The target was an antibiotic biosynthesis monooxygenase from the Pseudomonas syringae group, with the sequence: MNTQVKPIVLIAVLKARPGKEAALKEALLTLVEPSRSEPGNIEYVLFEKSDEAGTFYMRECFEHQAALDAHVATAHYQQFSAAAGELLATPPQLIFLDQVSH

The starting binder was a nanobody (VHH) of 123 residues: EVQLVESGGGLVQPGGSLRLSCAASGFTSSILVTGWFRQAPGQEREFVALINSKGDYIDYSDSARGRFTISRDNAKNTVYLQMNSLKPEDTGVYFCAATVLIRGDNYTLTTYWGQGTQVTVSS

Here is the predicted structure of the unmutated complex.
């Protein structure tokens, strides 16, 4: 069978406003398990930058573009987004990646 | 830049109905999902309902399910929330929110908010 649909691999960069580092971490942690339960989610792993408290990276993988779109539309993501303006210094940056090792 | 204007709030008796509208303007073709949130005084903003841009994915909070219906009219760039069987607990300011993926030098995921419309369910 021809595999024409690639998984969507990305890193989301999330940076807290000054003084909101712990609150952002808690909000992002709450997002992890519901996101992993989405049918099209392959990976959802939260990291905090070792030398910069309050800067987070979410390593994400979805089966296809429609799964990423569905993730954004979920209640748990939308609840996070409602709080995000008070927590984030800037809108999340999405870095899309092509896997080159297997 | 997306601008959202809510309308349709008001005072209603318990058991009554209201229909909220969220009219979008600006770069509306970039909207991925539109949702309704509400906020009572002294409380955090809470999710009520959402609909994706195609209209084929819809979800509700537990408190809204079975009583509220979200819909969209893409020709008017407007999302509606039909609220039936209203309870005093539904009182609050209702906000429309649109989540947009902005594609420029960097991809960013941004949420735009309206100013809100008051819903009051008198006991």
């Amino acid at each position: 069978m021809n595999t024409q649909v690639k998984p969507i691999v990305l890193i989301a960069v999330l940076k807290a406003r000054p003084g909101k580092e712990a609150a952002l971490k808690e909000a992002l942690l709450t997002l992890v398990e519901p996101s992993r339960s989405e049918p099209g989610n392959i990976e959802y792993v939260l990291f905090e930058k070792s030398d910069e408290a309050g800067t987070f990276y979410m390593r994400e993988c979805f089966e296809h573009q429609a799964a990423l779109d569905a993730h954004v539309a979920t209640a748990h993501y939308q609840q996070f987004s409602a709080a995000a303006g008070e927590l984030l210094a800037t809108p999340p940056q999405l870095i899309f990646l092509d896997q080159v090792s297997h | 830049e997306v601008q959202l204007v809510e309308s349709g709030g008001g005072l209603v008796q318990p058991g009554g109905s209201l229909r909220l509208s969220c009219a979008a303007s600006g770069f509306t073709s970039s909207i991925l999902v539109t949702g309704w949130f509400r906020q009572a005084p002294g409380q955090e903003r809470e999710f009520v309902a959402l609909i994706n841009s195609k209209g084929d994915y819809i979800d509700y909070s537990d408190s809204a399910r079975g009583r509220f219906t979200i819909s969209r009219d893409n020709a008017k760039n407007t999302v509606y929330l039909q609220m039936n069987s209203l309870k005093p607990e539904d009182t609050g300011v209702y906000f429309c929110a649109a989540t947009v993926l902005i594609r420029g030098d960097n991809y960013t995921l941004t949420t735009y908010w309206g100013q809100g419309t008051q819903v009051t369910v008198s006991s």

The site comprised a largely helical stretch of the target, from Ala70 to Ala82, and an extended segment running from Pro91 into a strand bearing Gln93, Leu94 and Phe96. Numbering is sequential along each chain and follows no antibody scheme.

On the helical side, binder Val33 (CDR1), Leu50 and Tyr57 (CDR2) gathered around target Ala73, while binder Thr99 (CDR3) lay against Val72 and hydrogen-bonded to Gln78. The framework residues Phe37, Phe47 and Trp113 together covered target Ala75, Gln78, Gln79 and Ala82. Along the extended segment, CDR3 paired backbone to backbone with the target, Tyr107 with Leu94 and Leu109 with Pro92. All structures and changes in binding described here were predicted by computation; none was measured.

## Design 1: L32K

The mutation L32K, in CDR1, was predicted to leave binding essentially unchanged. Leu32 had only grazed target Val72, and lysine did the same while also brushing Asp69. Lysine and aspartate can attract each other, but so marginal an approach apparently offered little. The parent sequence was retained.

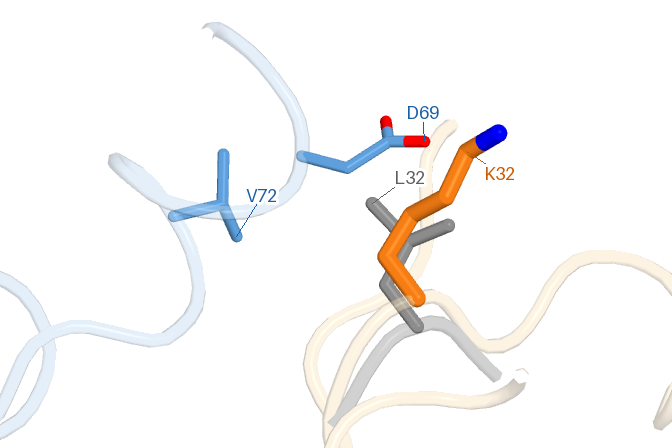
L32K near target Asp69 and Val72, with the old side chain in gray, the new one in orange and target residues in blue. These views use one predicted model apiece and draw its polar contacts as dashes; the text goes by what most predictions agree on, which may be fewer bonds.

## Design 2: L32M

At the same position, L32M was predicted to be harmless but no help, and it was not kept. Methionine settled against target Asp69 and Val72, making fuller contact than leucine had. Taken with the lysine result, this suggested a tolerant position at the rim, where added contact counted for little.

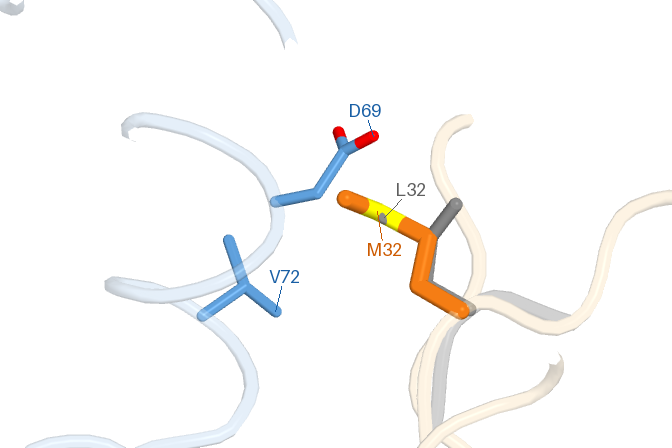
L32M beside target Asp69 and Val72.

## Design 3: T99I

In CDR3, T99I was predicted to impair binding and was discarded. Thr99 had rested on target Val72 and hydrogen-bonded to Gln78; with isoleucine, the binder could not be placed reliably. Isoleucine shares the branching of threonine but is larger and has no hydroxyl, so the lost hydrogen bond, the added bulk or both may have been responsible.

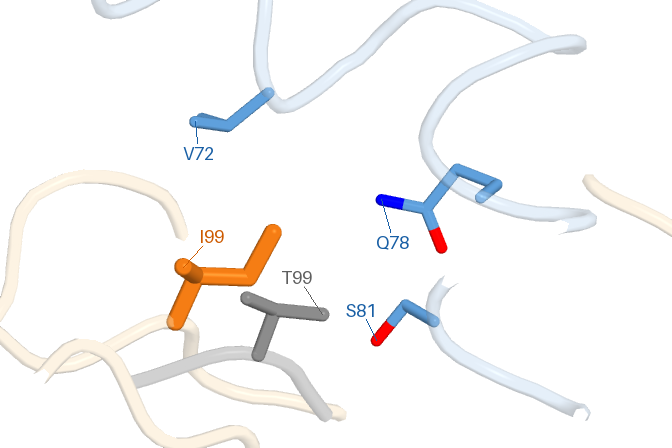
T99I with target Val72, Gln78 and Ser81.

## Design 4: V33N and T99L

Together, V33N and T99L were predicted to destabilize the complex severely, and the parent sequence stood. No dependable structure emerged. Asparagine put a polar amide where binder Val33 had met the methyl group of target Ala73, while leucine removed the hydroxyl that Thr99 could offer to target Gln78. Either mismatch could have been costly, and their effects could not be separated.

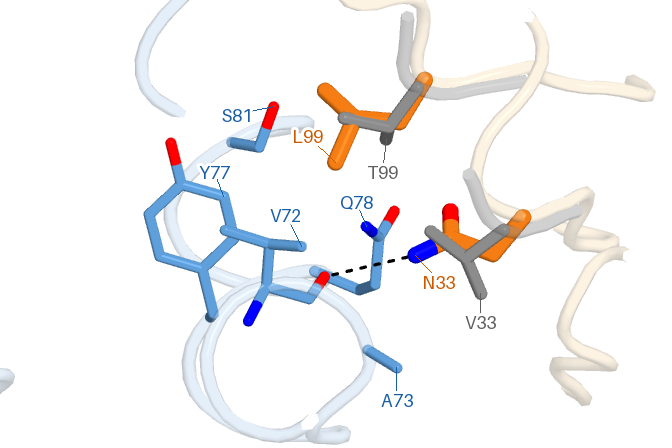
V33N and T99L among target Val72, Ala73, Tyr77, Gln78 and Ser81.

## Design 5: L101D

The CDR3 mutation L101D was predicted to be very harmful and was dropped. Leu101 had made only glancing contact with target Leu94, and the aspartate variant had no well-defined binding mode. That small contact did not explain so large a loss. A plausible cause was the cost of stripping water from a carboxylate beside a nonpolar surface.

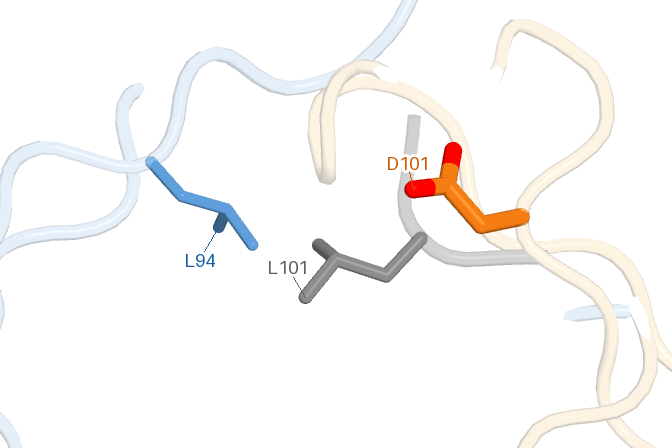
L101D next to target Leu94.

## Design 6: D59R and N106Y

Combining D59R in CDR2 with N106Y in CDR3 was predicted to impair binding, so neither was adopted. Binder Asp59 had scarcely reached target Ala75, whereas Asn106 had lain against target Gln93 and hydrogen-bonded to it. The variant's placement was uncertain, leaving open whether the reversed charge or the large ring was at fault.

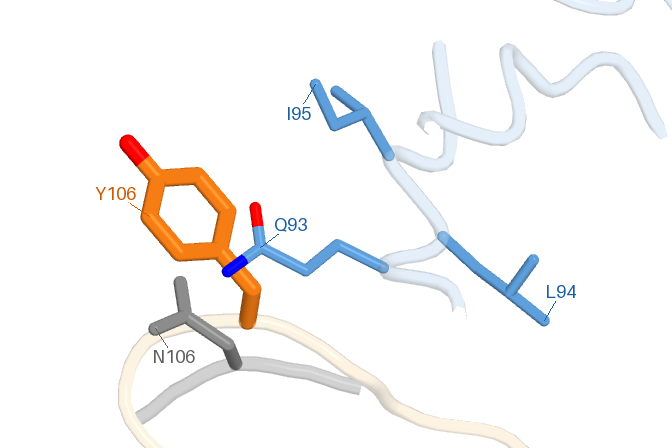
N106Y with target Gln93, Leu94 and Ile95.

## Design 7: L109S

L109S, in CDR3, was predicted to destabilize the complex and was rejected. Leu109 had pressed against target Tyr77 and shared a backbone hydrogen bond with Pro92. Serine only skimmed Tyr77, the hydrogen bond disappeared, and the binder shifted.

Binder Leu50 and Asp59 gained contact with target Ala75, but Thr99 left target Val72, Asn106 parted from target Gln93, and binder Glu44 approached the like charge of target Glu86. The leucine side chain had probably helped hold the loop in position for backbone pairing.

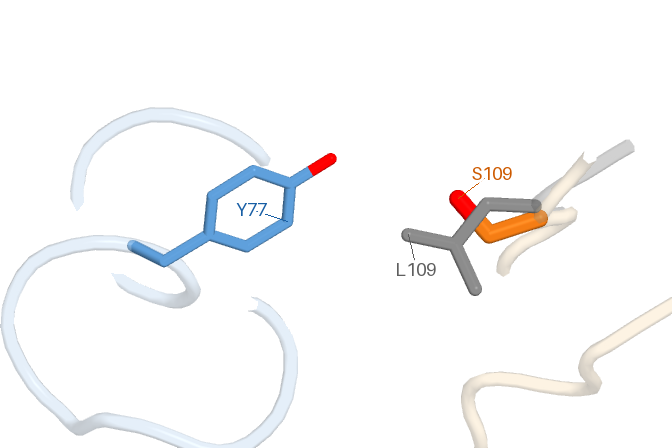
L109S near target Tyr77, with the old binder laid onto the new pose.

## Design 8: V33Y

The CDR1 mutation V33Y was predicted to impair binding greatly, and valine was retained. Val33 had sat directly against target Ala73, and no credible arrangement was found with tyrosine. A space suited to a short branched side chain most likely could not accommodate a phenol ring.

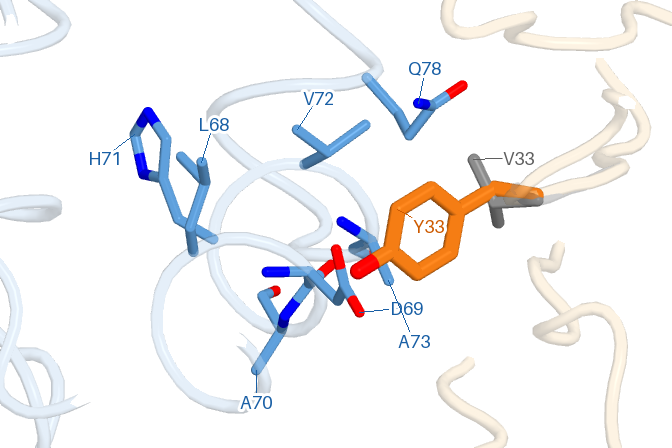
V33Y laid onto the earlier design's pose, with target Leu68 through Ala73 and Gln78.

## Design 9: Y57W

In CDR2, Y57W was predicted to be harmful and was set aside. Tyr57 had also leaned on target Ala73, but the tryptophan variant gave no trustworthy geometry. The larger indole may have crowded this part of the interface.

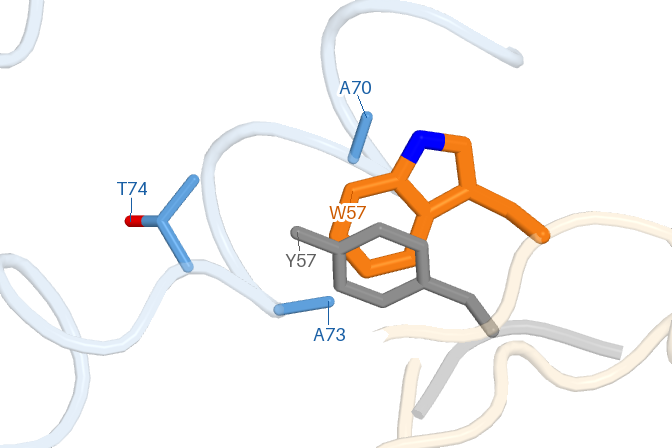
Y57W with target Ala70, Ala73 and Thr74.

## Design 10: L101M and N106I

The CDR3 pair L101M and N106I was predicted to improve binding, and this design became the parent sequence. Where leucine had hardly reached target Leu94, Met101 lay against both Leu94 and Phe96. Ile106 stayed in contact with target Gln93 without asparagine's hydrogen bond, and binder Phe47 lost its packing against target Gln79.

Long, flexible and nonpolar, methionine is well suited to such a hydrophobic patch. Because the mutations arrived together, however, neither could be credited alone.

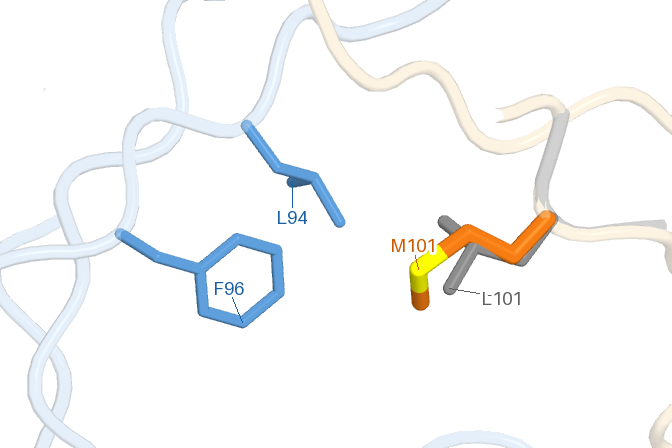
L101M beside target Leu94 and Phe96.

## Design 11: Y107V

Y107V, also in CDR3, was predicted to stabilize the complex greatly and was carried forward. Like tyrosine, Val107 formed a backbone hydrogen bond with target Leu94 and nestled against Leu94 and Phe96, so the contacts did not account for the gain. One possibility was that valine, being β-branched, favored the extended backbone needed for strand pairing.

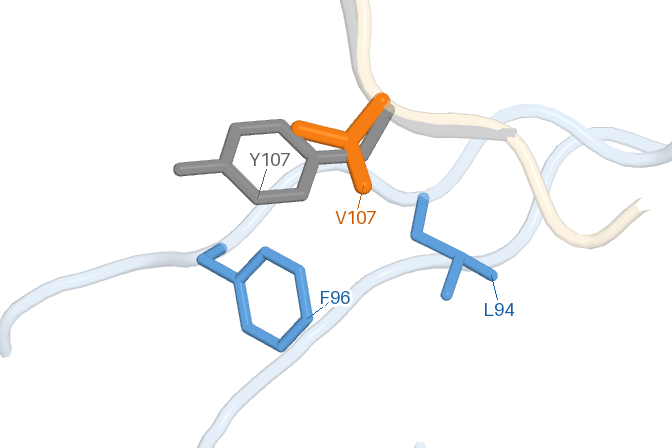
Y107V with target Leu94 and Phe96.

## Design 12: I106Q

Against the new parent sequence, I106Q was predicted to be neutral, and isoleucine stayed. Glutamine rested on target Gln93 as isoleucine had, although binder Met101 lost its packing with target Leu94. Position 106 thus did not appear to require a hydrophobic side chain.

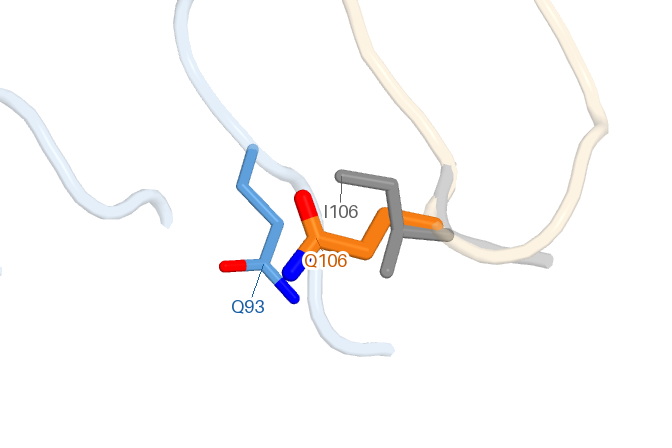
I106Q next to target Gln93.

## Design 13: Y57F

Y57F was predicted neither to improve nor to impair binding, and the parent sequence was unchanged. Phenylalanine preserved the contact with target Ala73, which implied that the tyrosine hydroxyl had contributed little.

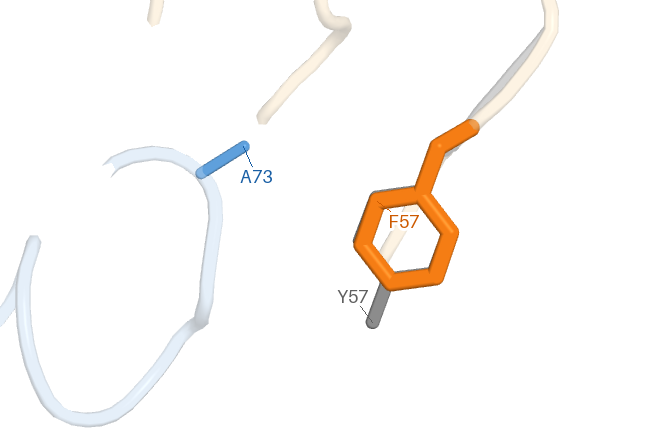
Y57F beside target Ala73.

## Design 14: D59E

The CDR2 mutation D59E was predicted to make no appreciable difference and was not taken up. Aspartate had just brushed target Ala75, whereas the longer glutamate lay against it and hydrogen-bonded to its backbone. Binder Thr111 also gained a hydrogen bond to target Ser81. These bonds may merely have replaced equally good ones to water.

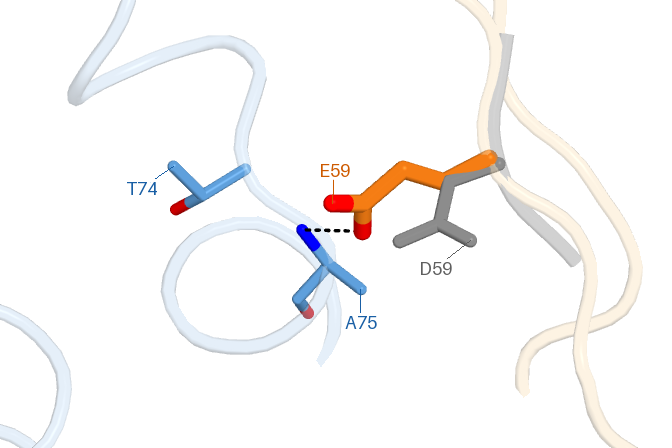
D59E with target Thr74 and Ala75.

## Design 15: T108V

In CDR3, T108V was predicted to be harmless, with no gain, and threonine remained. In the parent sequence, Thr108 lightly touched target Pro91, Gln93 and Pro92. Valine sat more closely on Pro92, and binder Thr110 came to rest on Pro91. As at position 32, closer contact alone was evidently insufficient.

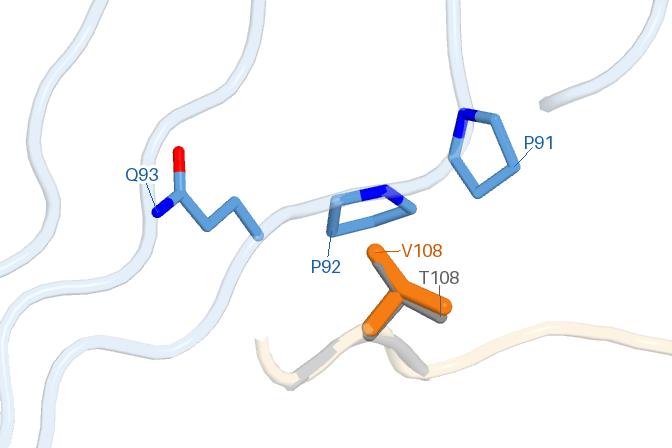
T108V near target Pro91, Pro92 and Gln93.

## Design 16: Y57L

Y57L was predicted to be helpful and was adopted. Leucine kept the contact with target Ala73 and added one with Ala70, although binder Leu32 and Met101 lost their packing against target Val72 and Leu94, respectively. With tryptophan unfavorable and phenylalanine neutral, the likely explanation was that a smaller aliphatic group fitted these alanines better than a flat ring.

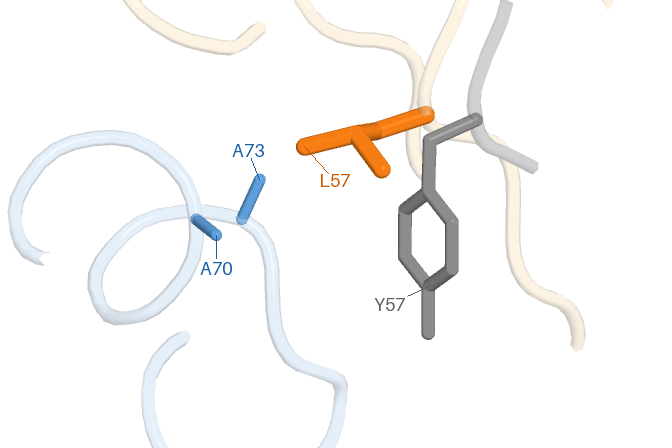
Y57L with target Ala70 and Ala73.

## The resulting binder

The best design carried Y57L, L101M, N106I and Y107V: EVQLVESGGGLVQPGGSLRLSCAASGFTSSILVTGWFRQAPGQEREFVALINSKGDLIDYSDSARGRFTISRDNAKNTVYLQMNSLKPEDTGVYFCAATVMIRGDIVTLTTYWGQGTQVTVSS

It was predicted to bind far better than the starting nanobody, and its interface was modelled with confidence.

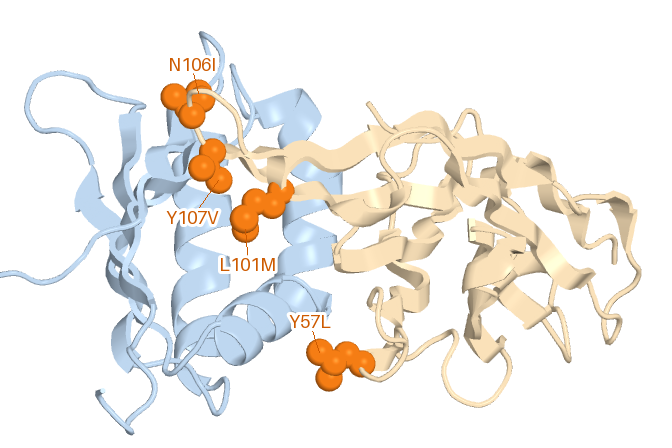
The whole final complex, with the target in pale blue, the binder in pale orange and the side chains that differ from the start as orange spheres.

## What the predictions favored

Along the target's extended segment, the predictions favored backbone pairing supported by nonpolar side chains: valine at binder position 107 against target Leu94 and Phe96, and leucine at 109, bonded to Pro92 and finally resting on Leu94. Met101, beside target Phe96, was favored in combination with Ile106. Aspartate at 101 and serine at 109 were changes to avoid.

Around target Ala73, the preference was for modest aliphatic groups, binder Val33 and Leu57, and against tyrosine at 33 or tryptophan at 57. Position 99 did best as the small, polar threonine, hydrogen-bonded to target Gln78. Binder Phe37, Phe47, Leu50 and Trp113 completed the contact with the helical stretch but were never varied.

Binder positions 32, 59, 106 and 108 each accepted a substitution without benefit, though Arg59 and Tyr106 together were disfavored. Overall, predicted binding seemed to depend more on the size and shape of the central side chains than on extra contacts at the rim.